# Side-chain changes in a minibinder for a bacterial truncated hemoglobin

The target was a bacterial group 1 truncated hemoglobin, a compact member of the globin family. Its site was a broad, mostly hydrophobic surface formed by several helices and loops, with polar and charged residues along the rim. The binder was a 72-residue helical miniprotein. All structures and effects on binding described here came from computation, not experiment.

Target sequence: MSTLYERLGGEEAVDAAVDIFYDKVIADERISDYFINLDMVAQATKQKNFLTMVFGGPSNYGGKDMRSGHAHLGLNEEHFDAVVENLAATLQELNVAESDINDVANIANSVKDDVLNR

Starting binder: SRLERMMRIFDPILEYAKKKKNPKDALIIMILLTQAFLFFYDLNDDDDDDDDDDEILAKYMKKGTDEFLKQQ

## The outer helices

The first mutant changed tyrosine 16 to isoleucine and aspartate 54 to methionine, and predicted binding was essentially unchanged. Ile16, in the binder's first helix, still lay against the target's Asp103 and Ile107 but lost the hydrogen bond to Asp100. Met54, in the third helix, gained packing with target Phe50 and Met66. Loss and gain may have cancelled, and the starting design was kept.

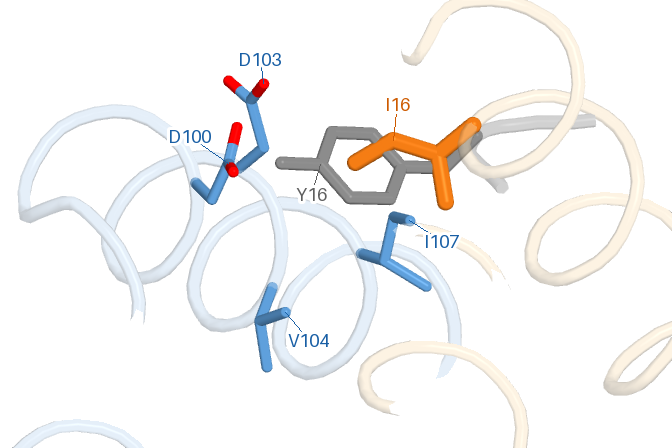
Tyrosine 16 to isoleucine near target Asp100, Asp103 and Ile107, with the old side chain gray, the new one orange and target residues blue. Throughout, dashed lines are the polar contacts of just the one model drawn; some don't hold up in repeat predictions, and the text doesn't count them.

Changing phenylalanine 68 to tryptophan improved predicted binding. In the third helix, phenylalanine had no stable target partner, and tryptophan only grazed target Leu8, which hardly explained the gain. Farther away, binder Leu43 and Asn44 picked up hydrogen bonds to the target backbone at Leu73 and Gly74. This became the best design so far.

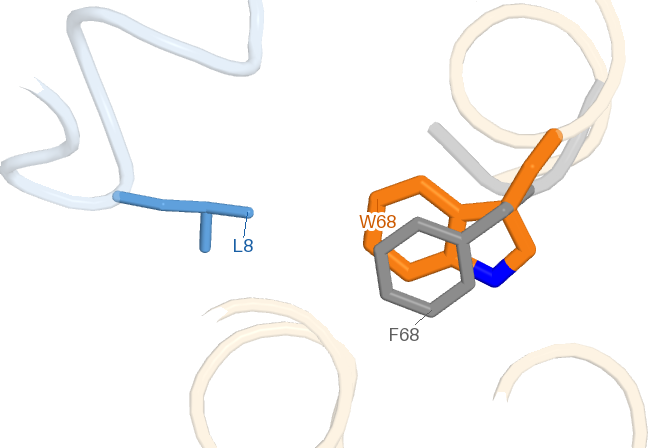
Phenylalanine 68 to tryptophan beside target Leu8.

## The central helix and its flanks

The predicted effect of glutamine 35 to alanine was positive. From the binder's central helix, glutamine had hydrogen-bonded to the backbone of target Ala17 while lying against Val18, Phe21 and Leu51. Alanine merely brushed the last two. A polar amide was probably too bulky, or too costly to bury, in this greasy spot. Ala35 was carried forward with Trp68.

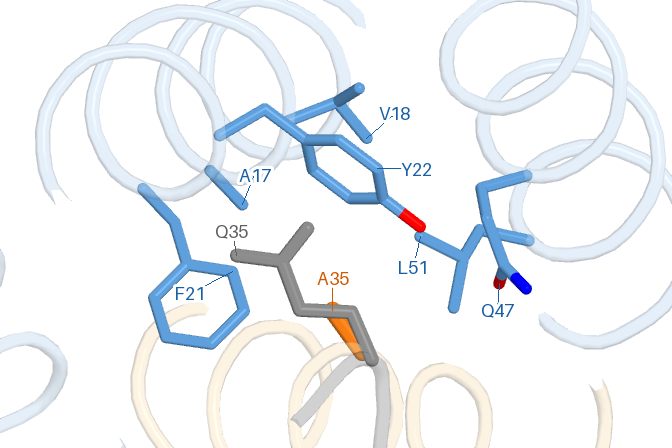
Glutamine 35 to alanine among target Ala17, Val18, Phe21 and Leu51.

Tyrosine 16 to proline with leucine 43 to phenylalanine ranked far worse than the best design so far. Pro16 kept contact with target Ile107 but lost the hydrogen bonds to Asp100 and Asp103. Phe43, near the central helix's end, added contacts with target Phe35, Leu38 and Met40. Proline may have disrupted the first helix, or the ring may have crowded its surroundings; the pair left this unresolved.

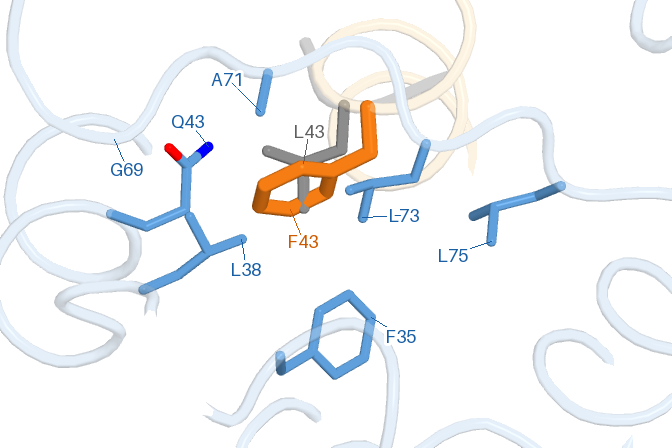
Leucine 43 to phenylalanine near target Phe35, Leu38, Gln43 and Leu73.

In the third helix, threonine 65 to tyrosine with leucine 69 to isoleucine reduced predicted binding. The positions still touched target Phe55 and Leu4, respectively, but threonine's hydrogen bond to the backbone of target Val54 disappeared. Tyrosine's hydroxyl presumably sat too far out to replace it, though isoleucine may also have contributed.

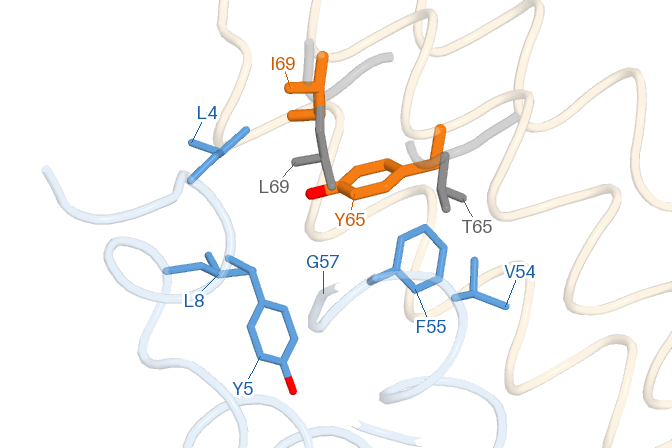
Threonine 65 to tyrosine and leucine 69 to isoleucine near target Leu4, Val54 and Phe55.

The mutant combining lysine 20 to phenylalanine and asparagine 44 to methionine was predicted to bind much worse. Lys20, in a binder loop, had formed a salt bridge with target Asp100, whereas phenylalanine found no lasting partner. Met44 touched target Val115 but gave up asparagine's hydrogen bonds to the Gly74 and Leu75 backbone. Either polar loss could have been costly.

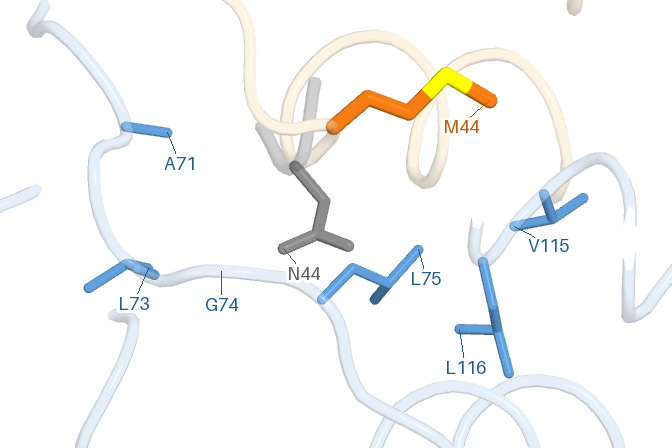
Asparagine 44 to methionine near target Gly74, Leu75 and Val115.

On its own, leucine 43 to tryptophan had a strongly negative predicted effect. The indole reached target Leu38 and His70, but the backbone hydrogen bond to Leu73 was lost, as was the one between binder Asp42 and target Ala71. The bulky ring probably pushed the two main chains out of alignment.

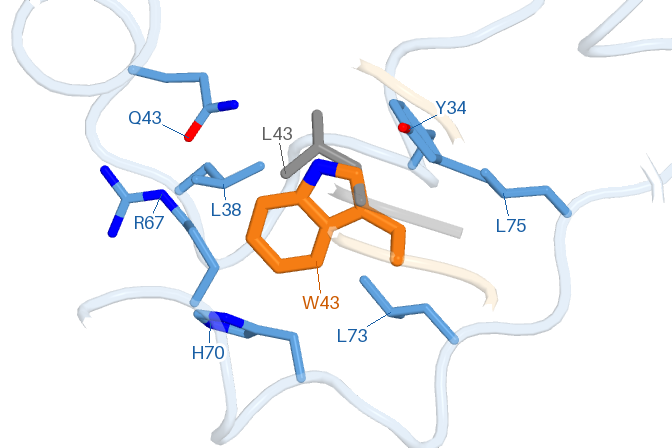
Leucine 43 to tryptophan among target Leu38, Gln43, His70 and Leu73.

Early in the central helix, lysine 24 to asparagine with leucine 27 to isoleucine ranked worse. Position 24 only skimmed target Leu8 before and after. Position 27 stayed against that leucine but traded target Phe55 for Leu4. Isoleucine's branching may have fitted less well, and both new residues generally favor helices less than those they replaced.

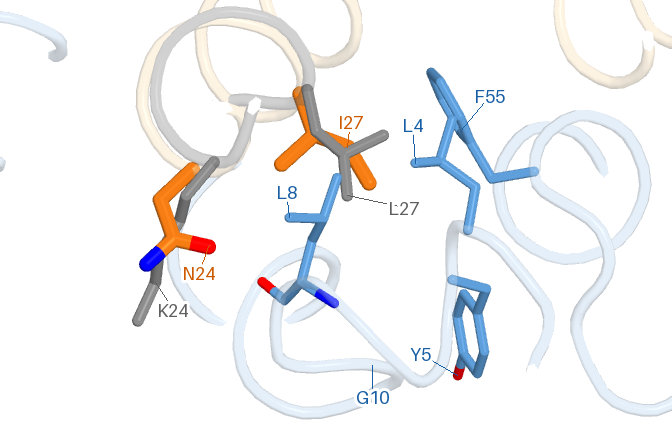
Lysine 24 to asparagine and leucine 27 to isoleucine near target Leu4, Leu8 and Phe55.

Leucine 43 to lysine with aspartate 54 to glutamate was predicted to diminish binding. Lys43 lost leucine's packing against target Gln43 and Leu73, along with the backbone bond, and only grazed His70. Glu54 lay against target Met66, without aspartate's hydrogen bond to His70. A charge plausibly suited this partly hydrophobic spot at 43 poorly, although neither change was isolated.

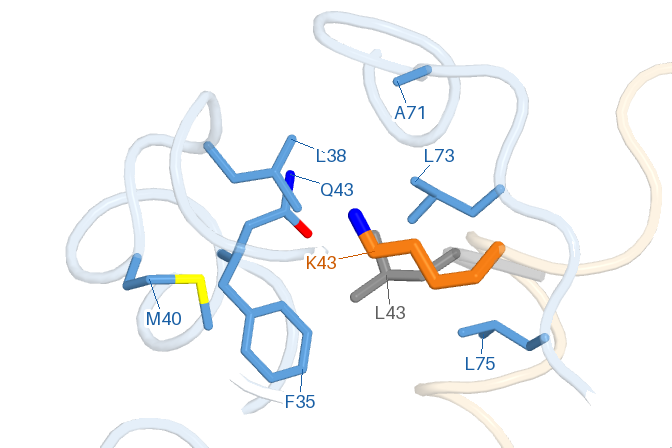
Leucine 43 to lysine near target Phe35, Leu38, Gln43 and Leu73.

Isoleucine 9 to glutamine with leucine 69 to tyrosine ranked far worse. Ile9, in the first helix, had rested on target Val111, Asp114 and Val115, and Leu69 on target Leu4. The mutant could not be placed reliably on the target, so its contacts were unknown. Added polarity at these hydrophobic contacts was one possible cause.

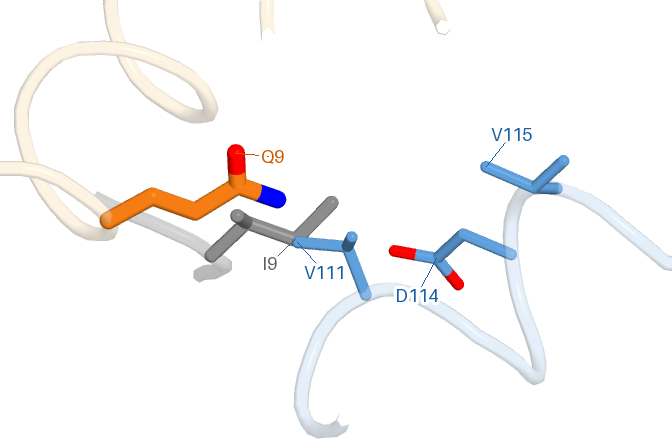
Isoleucine 9 to glutamine near target Val111, Asp114 and Val115.

## Around the target's Phe35 and Phe50

Predicted binding was reduced by aspartate 42 to phenylalanine. This central-helix aspartate had made a salt bridge with target Lys46, hydrogen bonds with Gln43 and Gln47, and a backbone bond with Ala71. Phenylalanine exchanged them all for packing against target Phe50 and Met66, apparently too little compensation.

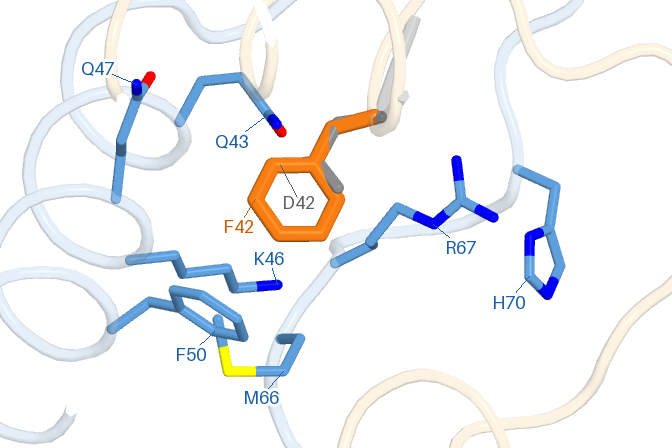
Aspartate 42 to phenylalanine among target Gln43, Lys46, Gln47, Phe50 and Met66.

A turn earlier in the helix, phenylalanine 39 to tryptophan ranked worse. Phenylalanine had nestled among target Phe21, Tyr22, Val25 and Phe35. Tryptophan kept the last two and reached Val83 but lost Phe21 and Tyr22, suggesting that the larger ring could not settle into the same aromatic pocket.

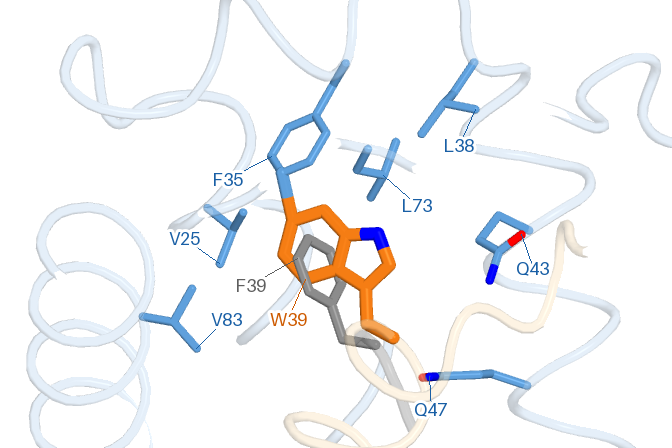
Phenylalanine 39 to tryptophan near target Val25, Phe35 and Val83.

Changing phenylalanine 39 to valine sharply reduced predicted binding. Valine retained target Tyr22 and Phe35 but no longer met Phe21 or Val25, probably leaving the pocket underfilled. Together with the tryptophan mutant, this pointed to a space sized for phenylalanine.

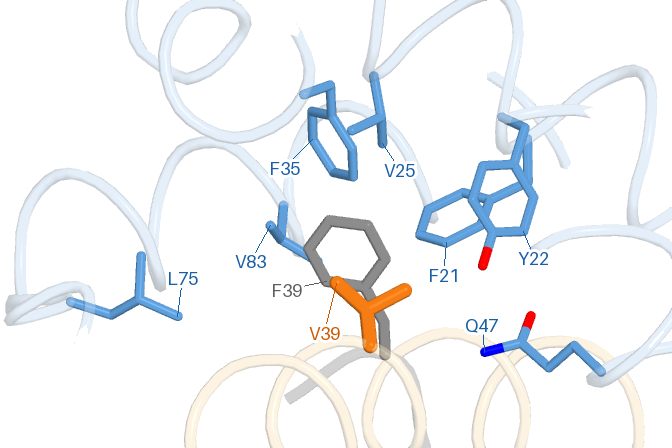
Phenylalanine 39 to valine among target Phe21, Tyr22, Val25 and Phe35.

Leucine 32 to alanine with aspartate 42 to tryptophan was predicted to boost binding. Ala32, midway along the central helix, kept target Leu91 but lost Ala17, Leu87 and Thr90. Trp42 gave up aspartate's side-chain bonds and spread across target Lys46, Gln47, Phe50 and His70. Unlike phenylalanine, it preserved the backbone bond to Ala71. That combination plausibly helped, though alanine's share was unknown. Both changes entered the best design so far.

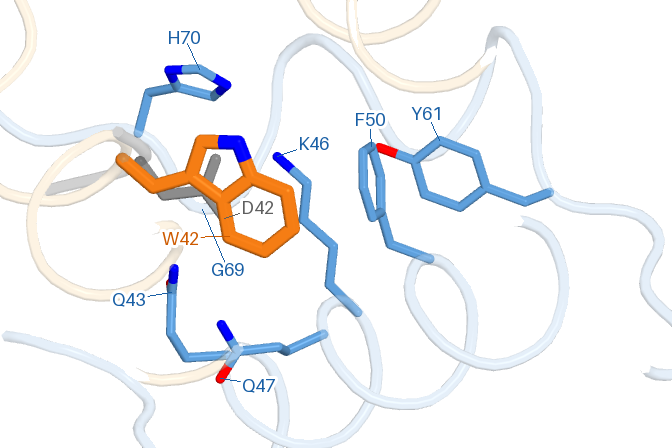
Aspartate 42 to tryptophan among target Lys46, Gln47, Phe50 and His70.

For leucine 43 to tyrosine with asparagine 44 to threonine, the predicted effect was strongly negative. Tyr43 gained a hydrogen bond to target Gln43 but lost Phe35 and the backbone bond to Leu73. Thr44 made only glancing contacts, without asparagine's bonds to target Gly74 and Leu75. The pair seemed to loosen the hold on this target loop.

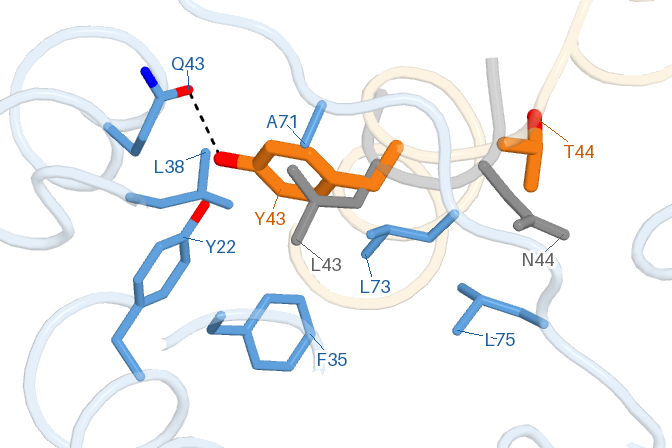
Leucine 43 to tyrosine and asparagine 44 to threonine near target Phe35, Gln43, Leu73 and Leu75.

The third-helix mutant alanine 58 to phenylalanine was predicted to bind worse. Alanine had touched only target Phe50, and the ring added Met53, Val54 and Tyr61. However, binder Leu57 lost target Phe50, and binder Asp51 lost its salt bridge to target Arg67. The extra bulk may have displaced its neighbors.

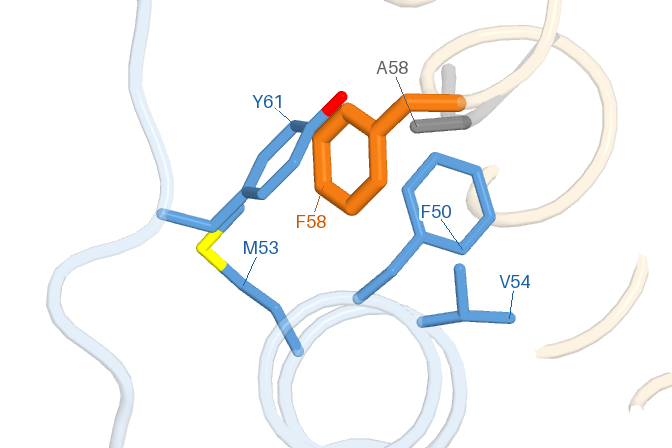
Alanine 58 to phenylalanine against target Phe50, Met53, Val54 and Tyr61.

Tryptophan 42 to tyrosine ranked far worse. Tyrosine lay against target Met66, abandoning Lys46, Gln47, Phe50, His70 and the backbone bond to Ala71. Phenylalanine had likewise met Met66 and lost that bond, so the indole's particular shape seemed to matter more than aromatic character alone.

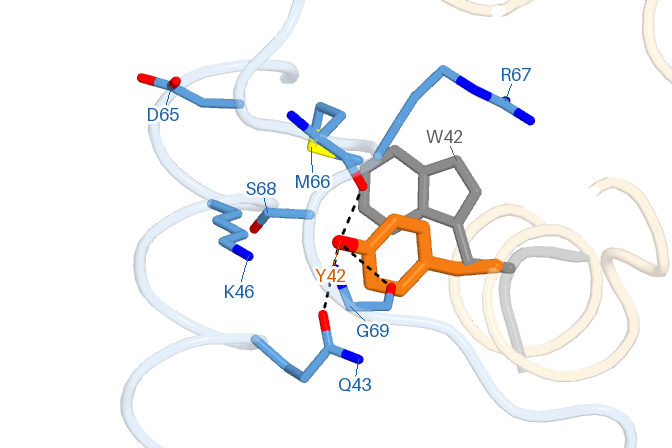
Tryptophan 42 to tyrosine near target Gln43, Lys46 and Met66.

## The whole interface

The best design overall carried leucine 32 to alanine, glutamine 35 to alanine, aspartate 42 to tryptophan and phenylalanine 68 to tryptophan. It ranked far better than the start, and its interface was predicted with confidence.

Final binder: SRLERMMRIFDPILEYAKKKKNPKDALIIMIALTAAFLFFYWLNDDDDDDDDDDEILAKYMKKGTDEWLKQQ

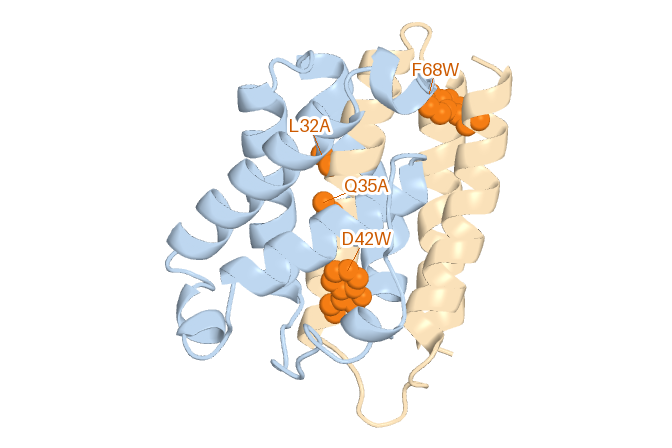
The final complex, with the target pale blue, the binder pale orange and side chains that differ from the start as orange spheres.

The predictions favored a hydrophobic central helix with closely matched side-chain sizes: small alanine at binder position 35, phenylalanine at 39 in the aromatic pocket, and tryptophan at 42, accompanied by alanine at 32. Binder Phe37 and Phe40 also packed broadly but were never varied. Leucine at 43 and asparagine at 44 were preferred, apparently because they supported hydrogen bonds to the target's loop backbone.

On the binder's flanks, the predictions favored tryptophan at 68. Evidence from paired changes also supported keeping hydrophobic Ile9, Leu27 and Leu69, a positive Lys20 facing target Asp100, and the short hydroxyl side chain of Thr65. The things to avoid were a buried amide at 35, a smaller ring at 42, bulk at 43 or 58, and probably proline within a helix. Extra packing generally ranked worse when it came at the expense of hydrogen bonds between the two backbones.